The starting design is an antibody Fv that sits against a largely β-stranded surface of an AA1-like domain-containing protein from Nectriaceae.

Target sequence: MHAALLLLSALPSALALHSYSVPMNLRVAEADNDDPCVLPDDYHIVGYSSEAKSDGQTLSAFNFTFKDDTTNITTPCEFNSSSVSVPGNGTPRYLCDNNDIEFLWQDEERRLTMIQKVCPDTNGASAYEVAGGVRLWIKCPESGGACATNTTDYRALFVSLNPVMNPSRV

Starting design: VH: QVQLQESGAGLVKPSETLSLTCGVAGGSIDNNFWSWIRQPPGKGLEWIGEINNGESTNYNPSLKSRVTISVDTSKSQFSLKLSSVTAADTAVYYCARHPVDGFSSGFLDYWGQGTLVTVSS VL: DIQMTQSPSILSASVGDRVTITCRASQSVYGYLAWYQQKPGKAPTLVIYDSDFLQSGVPSRFSGTESGTEFTLTISSLQPDDFATYYCQQNMNLPLTFGQGTKLEIK

Predicted structure:
Amino acid sequence: MHAALLLLSALPSALALHSYSVPMNLRVAEADNDDPCVLPDDYHIVGYSSEAKSDGQTLSAFNFTFKDDTTNITTPCEFNSSSVSVPGNGTPRYLCDNNDIEFLWQDEERRLTMIQKVCPDTNGASAYEVAGGVRLWIKCPESGGACATNTTDYRALFVSLNPVMNPSRV
Amino acid sequence: QVQLQESGAGLVKPSETLSLTCGVAGGSIDNNFWSWIRQPPGKGLEWIGEINNGESTNYNPSLKSRVTISVDTSKSQFSLKLSSVTAADTAVYYCARHPVDGFSSGFLDYWGQGTLVTVSS
Amino acid sequence: DIQMTQSPSILSASVGDRVTITCRASQSVYGYLAWYQQKPGKAPTLVIYDSDFLQSGVPSRFSGTESGTEFTLTISSLQPDDFATYYCQQNMNLPLTFGQGTKLEIK
Repeated sequence: MHAALLLLSALPSALALHSYSVPMNLRVAEADNDDPCVLPDDYHIVGYSSEAKSDGQTLSAFNFTFKDDTTNITTPCEFNSSSVSVPGNGTPRYLCDNNDIEFLWQDEERRLTMIQKVCPDTNGASAYEVAGGVRLWIKCPESGGACATNTTDYRALFVSLNPVMNPSRV
Repeated sequence: QVQLQESGAGLVKPSETLSLTCGVAGGSIDNNFWSWIRQPPGKGLEWIGEINNGESTNYNPSLKSRVTISVDTSKSQFSLKLSSVTAADTAVYYCARHPVDGFSSGFLDYWGQGTLVTVSS
Repeated sequence: DIQMTQSPSILSASVGDRVTITCRASQSVYGYLAWYQQKPGKAPTLVIYDSDFLQSGVPSRFSGTESGTEFTLTISSLQPDDFATYYCQQNMNLPLTFGQGTKLEIK
């Protein structure tokens, strides 16, 4: 109690704040050492590699490694012509090798959005997901082929927390 | 700190081409998307389109047939051409930056002051 | 296109009031939502980005929330400088789209 009040004039705990709004029930769960609910703030996209179609614009394939040090997850993620989207509305989502990690790609925006399932219940099923993305600098040959990026390690923030929208079976 | 300034003719005749330039100062024109937005007097905001210096343009489908956005990195400028204008194209035109850094998803964080373009005979 | 619906269109309030403006997206936008403030004769200025992040230099009385496709902008204690028109804007899909605006007026 008093430690929190001592921080009122200069609340240094951005450590107590996430990069997104967190409802009270999840703040309680996160504070409980016996609860596996860990809420990350950022992630890394490592080694993003992509190829463009012959128009030099549309990506036909890409891959990268997702890394979140807070939850200690590292997983390969890949999109190609054989990729199958997760059922749902809106922009298609795709699974990484770790099924708790999903992504979507928006060609025109050059934006990668990562989605991570968080705060598993007593049965191990996560009822919540965090999301956030980054627009990538990608330069592709005019005739297609391997594209370049301006870095091999993108850091991005999670900016959204919502209940999982998985009505069919999740 | 990035600063943006629109310039161009404030009066354009119907059926002619509206042409504006946005000068970018205090930052790099590289590694960002640069947008044009318009606001008819007393009305809301409409996104026209965007460009980056390394790739491509994206245009609002409602305007796509009439819009050209281009960039001149050596002058730190990007421009808007809107052809075949009518009175409906009378608006304040803004340029704005959409950053693509790794710490945010990027929104229009810096805007020019805007310039009124009137389409009148 | 993602439609952004703001409510109310006009909000009358007094200095010191707590006010809330709502924006609804026609589909999921994953926190890709910004709030802009625009004063008469001026360009819009960014207030909130990524649904609930305060832009540098914006007073802490401004806050944003996200719940599904519904987003709010709240001013906890309205100041004279806060009377303006507020726009939400989604950045999930192109074309970028704005709400129609909420004019916040002195009662």

Numbering is sequential along each chain; antibody residues are labelled heavy or light, and unlabelled residues are the target's. The light chain supplies most of the interface, covering a hydrophobic patch at Leu104, Ile115 and Ala131, while the heavy chain gathers around Arg135. All structures and binding effects here are computed, and none has been tested experimentally.

The first variant combines heavy F103E and light M92K. Heavy Phe103 rests against Arg155, while light Met92 contacts Leu104 and Gln106 and hydrogen-bonds through its backbone to Gln106 and Arg111. Predicted affinity falls sharply. No reliable pose emerges, perhaps because both swaps put charges where nonpolar side chains packed.

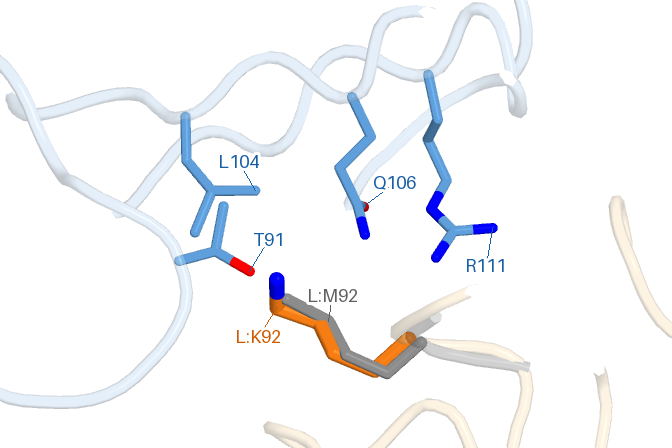
Light M92K overlaid on the starting pose near Leu104 and Gln106, with the old side chain gray, the new orange and target residues blue. Here and below, any dashes link polar atoms that lie close in one sampled model; the text goes by what most predictions agree on, which may be fewer bonds.

Heavy G54A and G102I replace, respectively, a glycine without stable contacts and one that grazes Arg155, Ala156 and Leu157. The pair is predicted to be deleterious. The binding mode becomes uncertain; isoleucine may crowd the strand, or either loop may need glycine's flexibility.

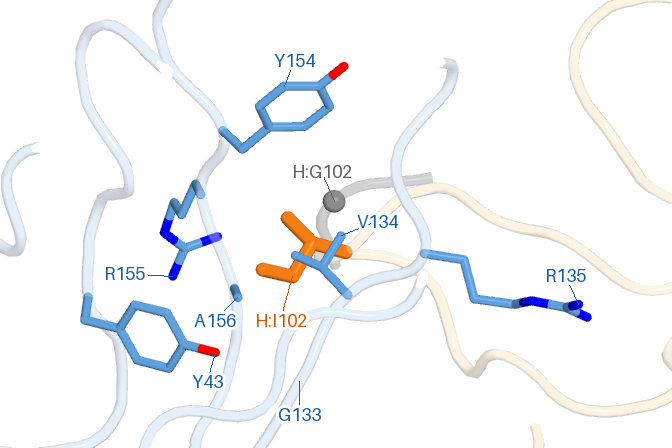
Heavy G102I overlaid on the starting pose near Arg155 and Ala156.

Heavy N31L alters a residue that brushes Trp137 and Asn150, while light Y32D replaces a tyrosine that contacts Arg111 and hydrogen-bonds to Thr113 and the Gly133 backbone. Predicted affinity is essentially unchanged, and the start remains the current lead. Heavy Leu31 finds no lasting partner, but Arg111 gains a salt bridge from light Asp32 and a hydrogen bond from heavy Ser105, while losing its bond to light Met92. Gains and losses plausibly cancel.

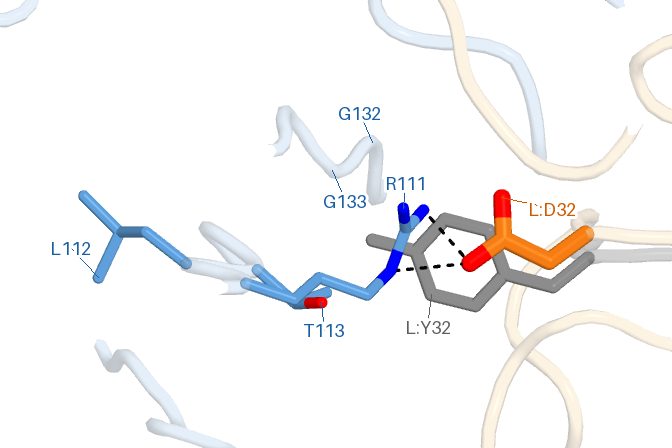
Light Y32D beside Arg111, Thr113 and Gly133.

Light Y32F removes that same tyrosine's hydroxyl, alongside light Y30R, which replaces a tyrosine that covers the hydrophobic patch and both packs against and hydrogen-bonds to Arg93. Predicted affinity falls steeply. The complex cannot be placed with confidence, but a positive charge beside Arg93 is a likely liability.

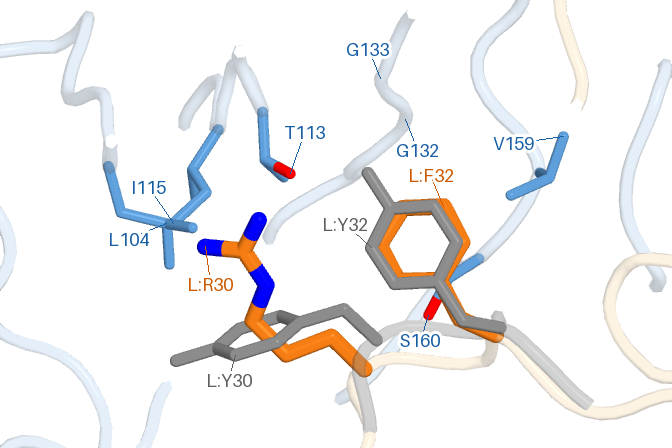
Light Y32F and Y30R overlaid on the starting pose near Leu104, Thr113 and Ile115.

Light Y30P also takes the ring off the patch, here with heavy S105R at a serine that skims Gly133 and Arg135. This variant is predicted to be deleterious. Its pose is unresolved; proline may cover the patch poorly, and arginine may repel Arg135.

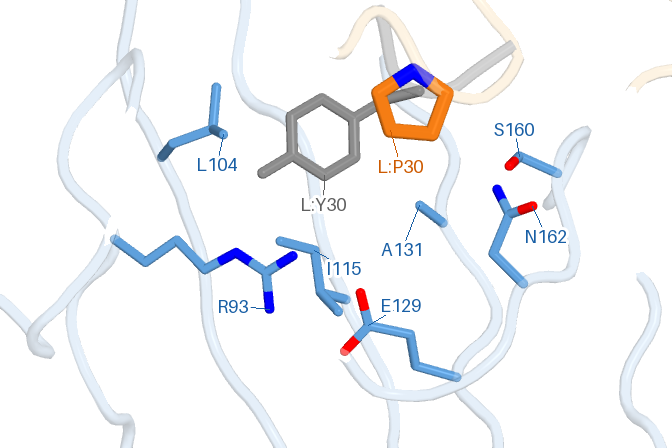
Light Y30P overlaid on the starting pose near Arg93, Leu104 and Ile115.

Light M92D and L94I change the methionine on Leu104 and Gln106 and a leucine that lies against Glu108 and Glu109, its backbone bonded to the latter. A large fall in predicted affinity follows. With no dependable pose, suspicion rests on a charge beside Leu104, a feature shared with light M92K.

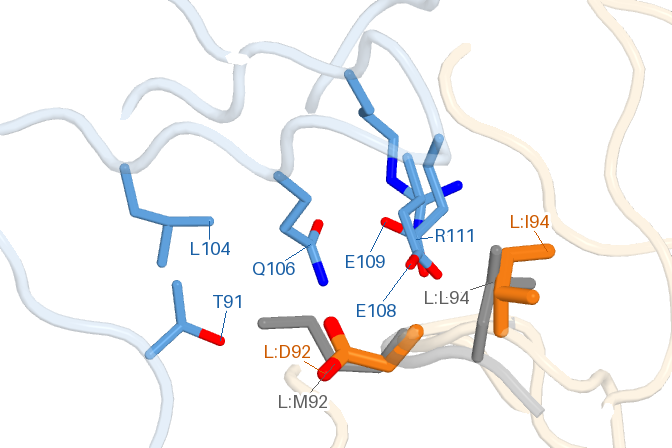
Light M92D and L94I with Leu104, Gln106, Glu108 and Glu109.

Heavy S56Q lengthens a residue with no regular contact, and light Y30F deletes the hydroxyl bonded to Arg93. The combination is predicted to be neutral and is not retained. Heavy Gln56 hydrogen-bonds to the Ile138 backbone, and light Phe30 still covers Leu104 and Ala131. The ring appears to matter more than the hydroxyl, although the new bond could mask a loss.

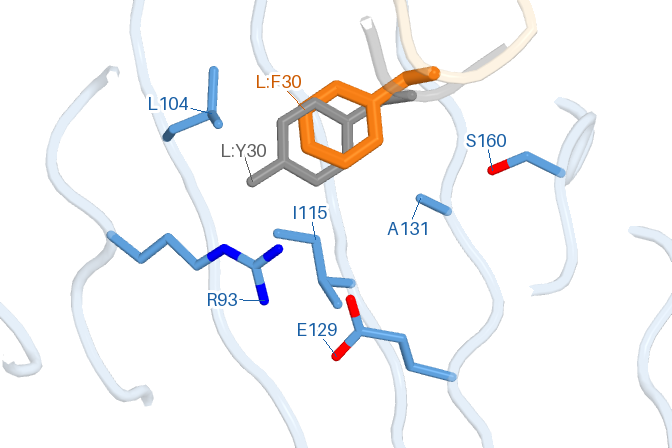
Light Y30F beside Arg93, Leu104 and Ala131.

Light L94I, at the Glu108 and Glu109 contact, returns with heavy H98N, which replaces a histidine packed against and hydrogen-bonded to Arg135. Predicted affinity rises, making this the current lead. Light Ile94 keeps the packing and backbone bond to Glu109, whereas heavy Asn98 only grazes Arg135, so the contacts do not explain the gain. The result does point to light M92D as the earlier problem.

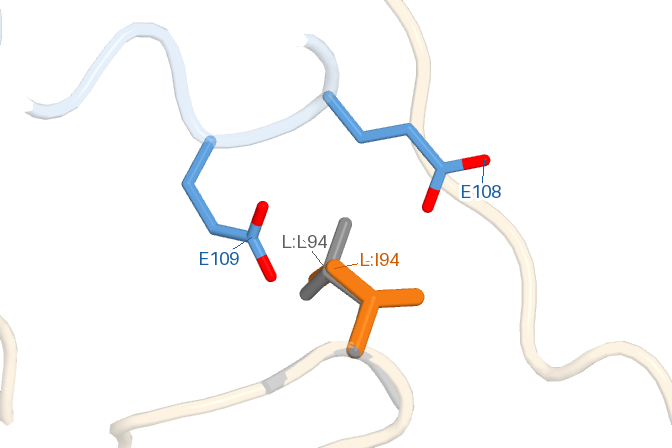
Light L94I beside Glu108 and Glu109.

On this background, heavy N52L and light L96W change two residues that lack persistent target contacts. The swaps are predicted to be beneficial, and both are carried forward. Heavy Leu52 remains unengaged, but light Trp96 reaches Glu109 and heavy Glu55 forms a salt bridge with Lys139, while heavy Asn58 and heavy Val100 lose their packing. The large indole may fill space that leucine left open.

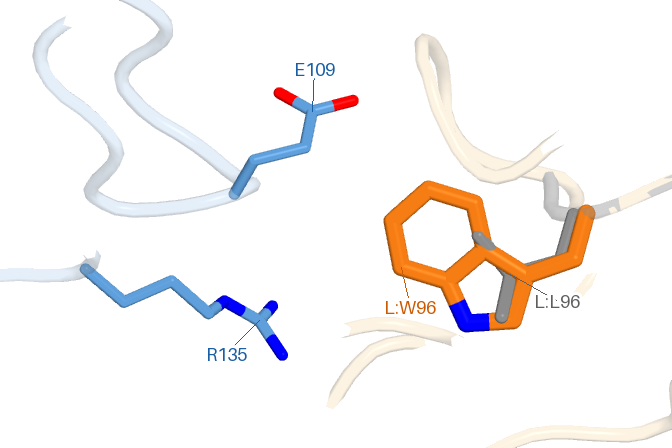
Light L96W with Glu109 and Arg135.

Heavy F33W enlarges a ring resting on Arg135, and light Y30R again replaces the tyrosine on the hydrophobic patch. Predicted affinity falls far below that of the current lead. No clear pose is found. Arginine near Arg93 is the recurring suspect, though tryptophan could also be too bulky.

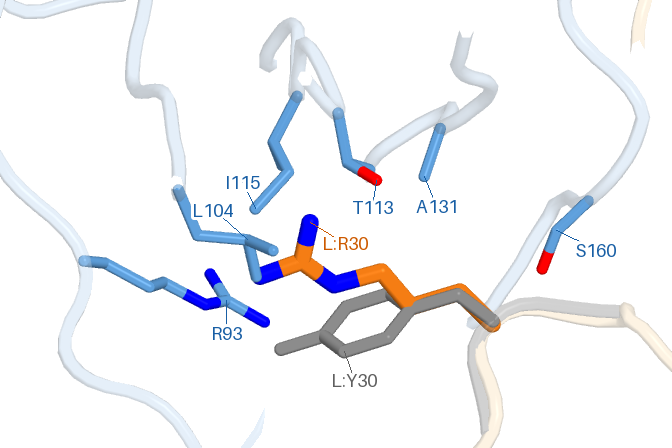
Light Y30R overlaid on the lead's pose near Arg93, Leu104 and Ile115.

Light D50S shortens an aspartate touching Val159, while light I94K replaces the isoleucine against Glu108 and Glu109. Together they are predicted to be strongly deleterious, leaving the pose uncertain. Lysine might seem suited to two glutamates, but lost packing at either site may outweigh any attraction.

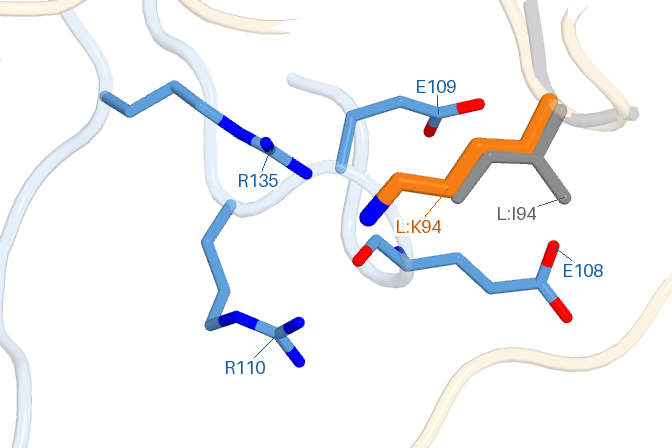
Light I94K overlaid on the lead's pose near Glu108 and Glu109.

Light Y30N and F53S substitute small polar residues for the rings on the hydrophobic patch and on Ser19. Predicted affinity falls markedly. The model settles on no trustworthy arrangement, probably because too much packing surface is removed.

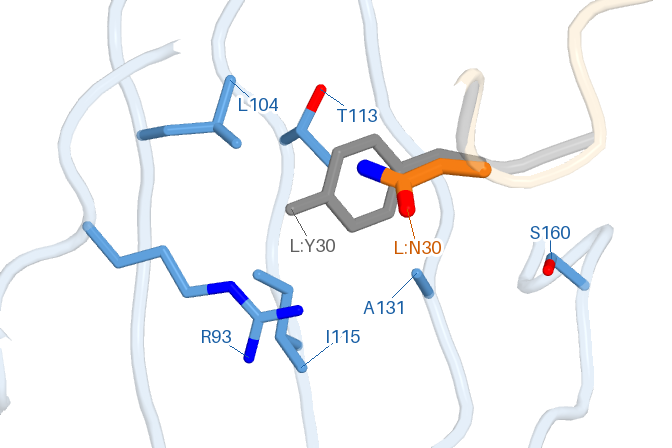
Light Y30N overlaid on the lead's pose near Leu104, Ile115 and Ala131.

Heavy F33Y adds a hydroxyl to the ring on Arg135, and heavy V100D replaces a valine that now has no stable contact. Predicted affinity rises, and both swaps join the current lead. Heavy Tyr33 still lies against Arg135, and heavy Asp100 has no steady partner. The contacts offer no clear explanation, although added negative charge may suit this arginine-bearing surface.

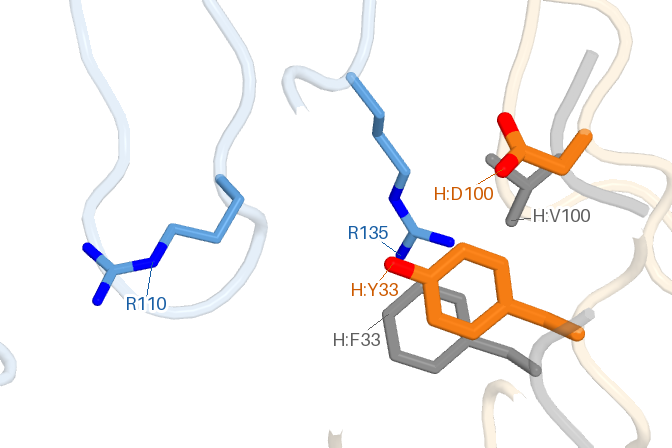
Heavy F33Y and V100D with Arg110 and Arg135.

Light Y30R, at the hydrophobic patch, is next paired with light F53Y, at a ring now touching His2 and Ser19. The variant is predicted to be highly deleterious and yields no reliable pose. Light Y30R has now fared badly with three different partners, which implicates it without isolating it.

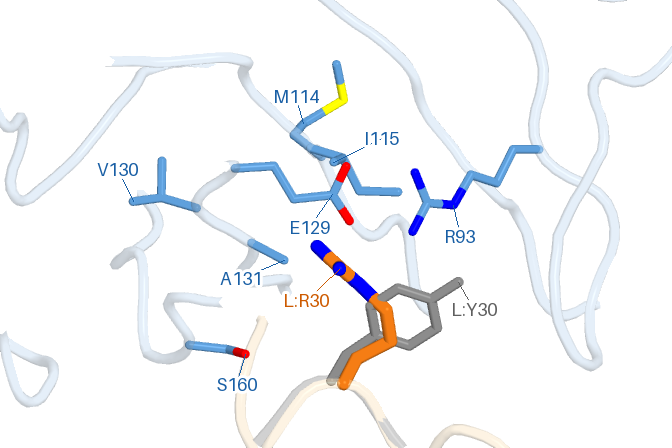
Light Y30R overlaid on the lead's pose near Arg93, Ile115 and Ala131.

Heavy E50V replaces the glutamate salt-bridged to Arg135, and heavy F103M replaces the ring spanning Arg155, Ala156 and Leu157. Predicted affinity falls sharply. The pose shifts: heavy Val50 is disengaged, heavy Met103 retains only Leu157, and light Ile94 and light Trp96 lose their packing on Glu108 and Glu109, respectively. The salt bridge, the ring or both probably hold the antibody in position.

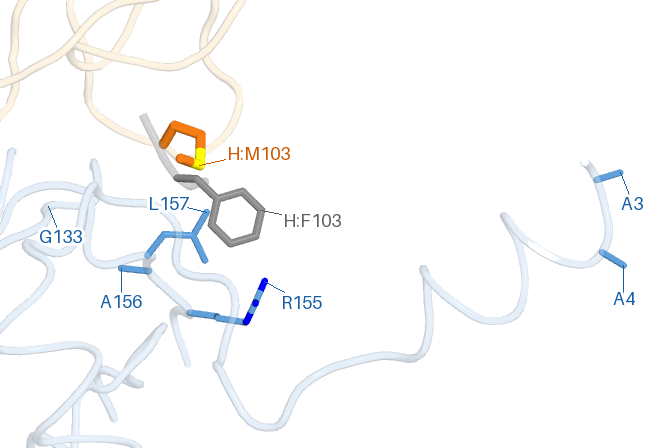
Heavy F103M beside Arg155, Ala156 and Leu157.

The best design carries heavy F33Y, N52L, H98N and V100D with light L94I and L96W. Its interface is confidently modelled, and its predicted affinity is far above that of the start.

Final design: VH: QVQLQESGAGLVKPSETLSLTCGVAGGSIDNNYWSWIRQPPGKGLEWIGEILNGESTNYNPSLKSRVTISVDTSKSQFSLKLSSVTAADTAVYYCARNPDDGFSSGFLDYWGQGTLVTVSS VL: DIQMTQSPSILSASVGDRVTITCRASQSVYGYLAWYQQKPGKAPTLVIYDSDFLQSGVPSRFSGTESGTEFTLTISSLQPDDFATYYCQQNMNIPWTFGQGTKLEIK

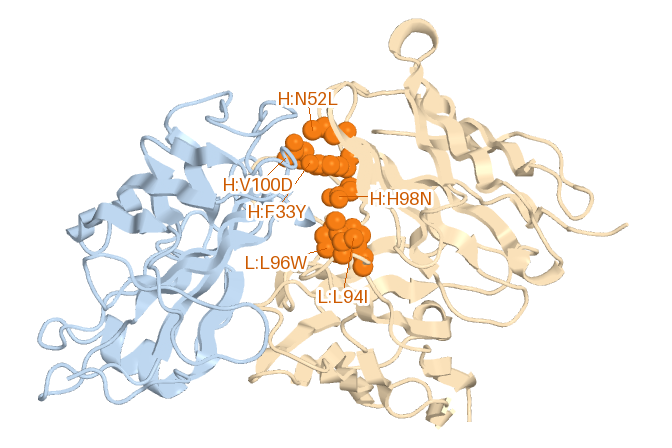
The final complex, with the target pale blue, the antibody pale orange and side chains that differ from the start as orange spheres.

Against this target, the predictions favor an aromatic ring at light 30 over the hydrophobic patch, uncharged methionine at light 92 beside Leu104, and isoleucine and tryptophan at light 94 and 96 against Glu109. In the heavy chain, they favor glutamate at 50 and tyrosine at 33 around Arg135, with phenylalanine at 103 along Arg155 to Leu157. Light 32 appears more permissive, engaging Arg111 through either tyrosine or aspartate. Because every swap had a partner, these individual preferences remain inferences. The changes to avoid are arginine or loss of the ring at light 30, charge of either sign at light 92, and trading nonpolar packing for a seemingly complementary charge at light 94 or heavy 103.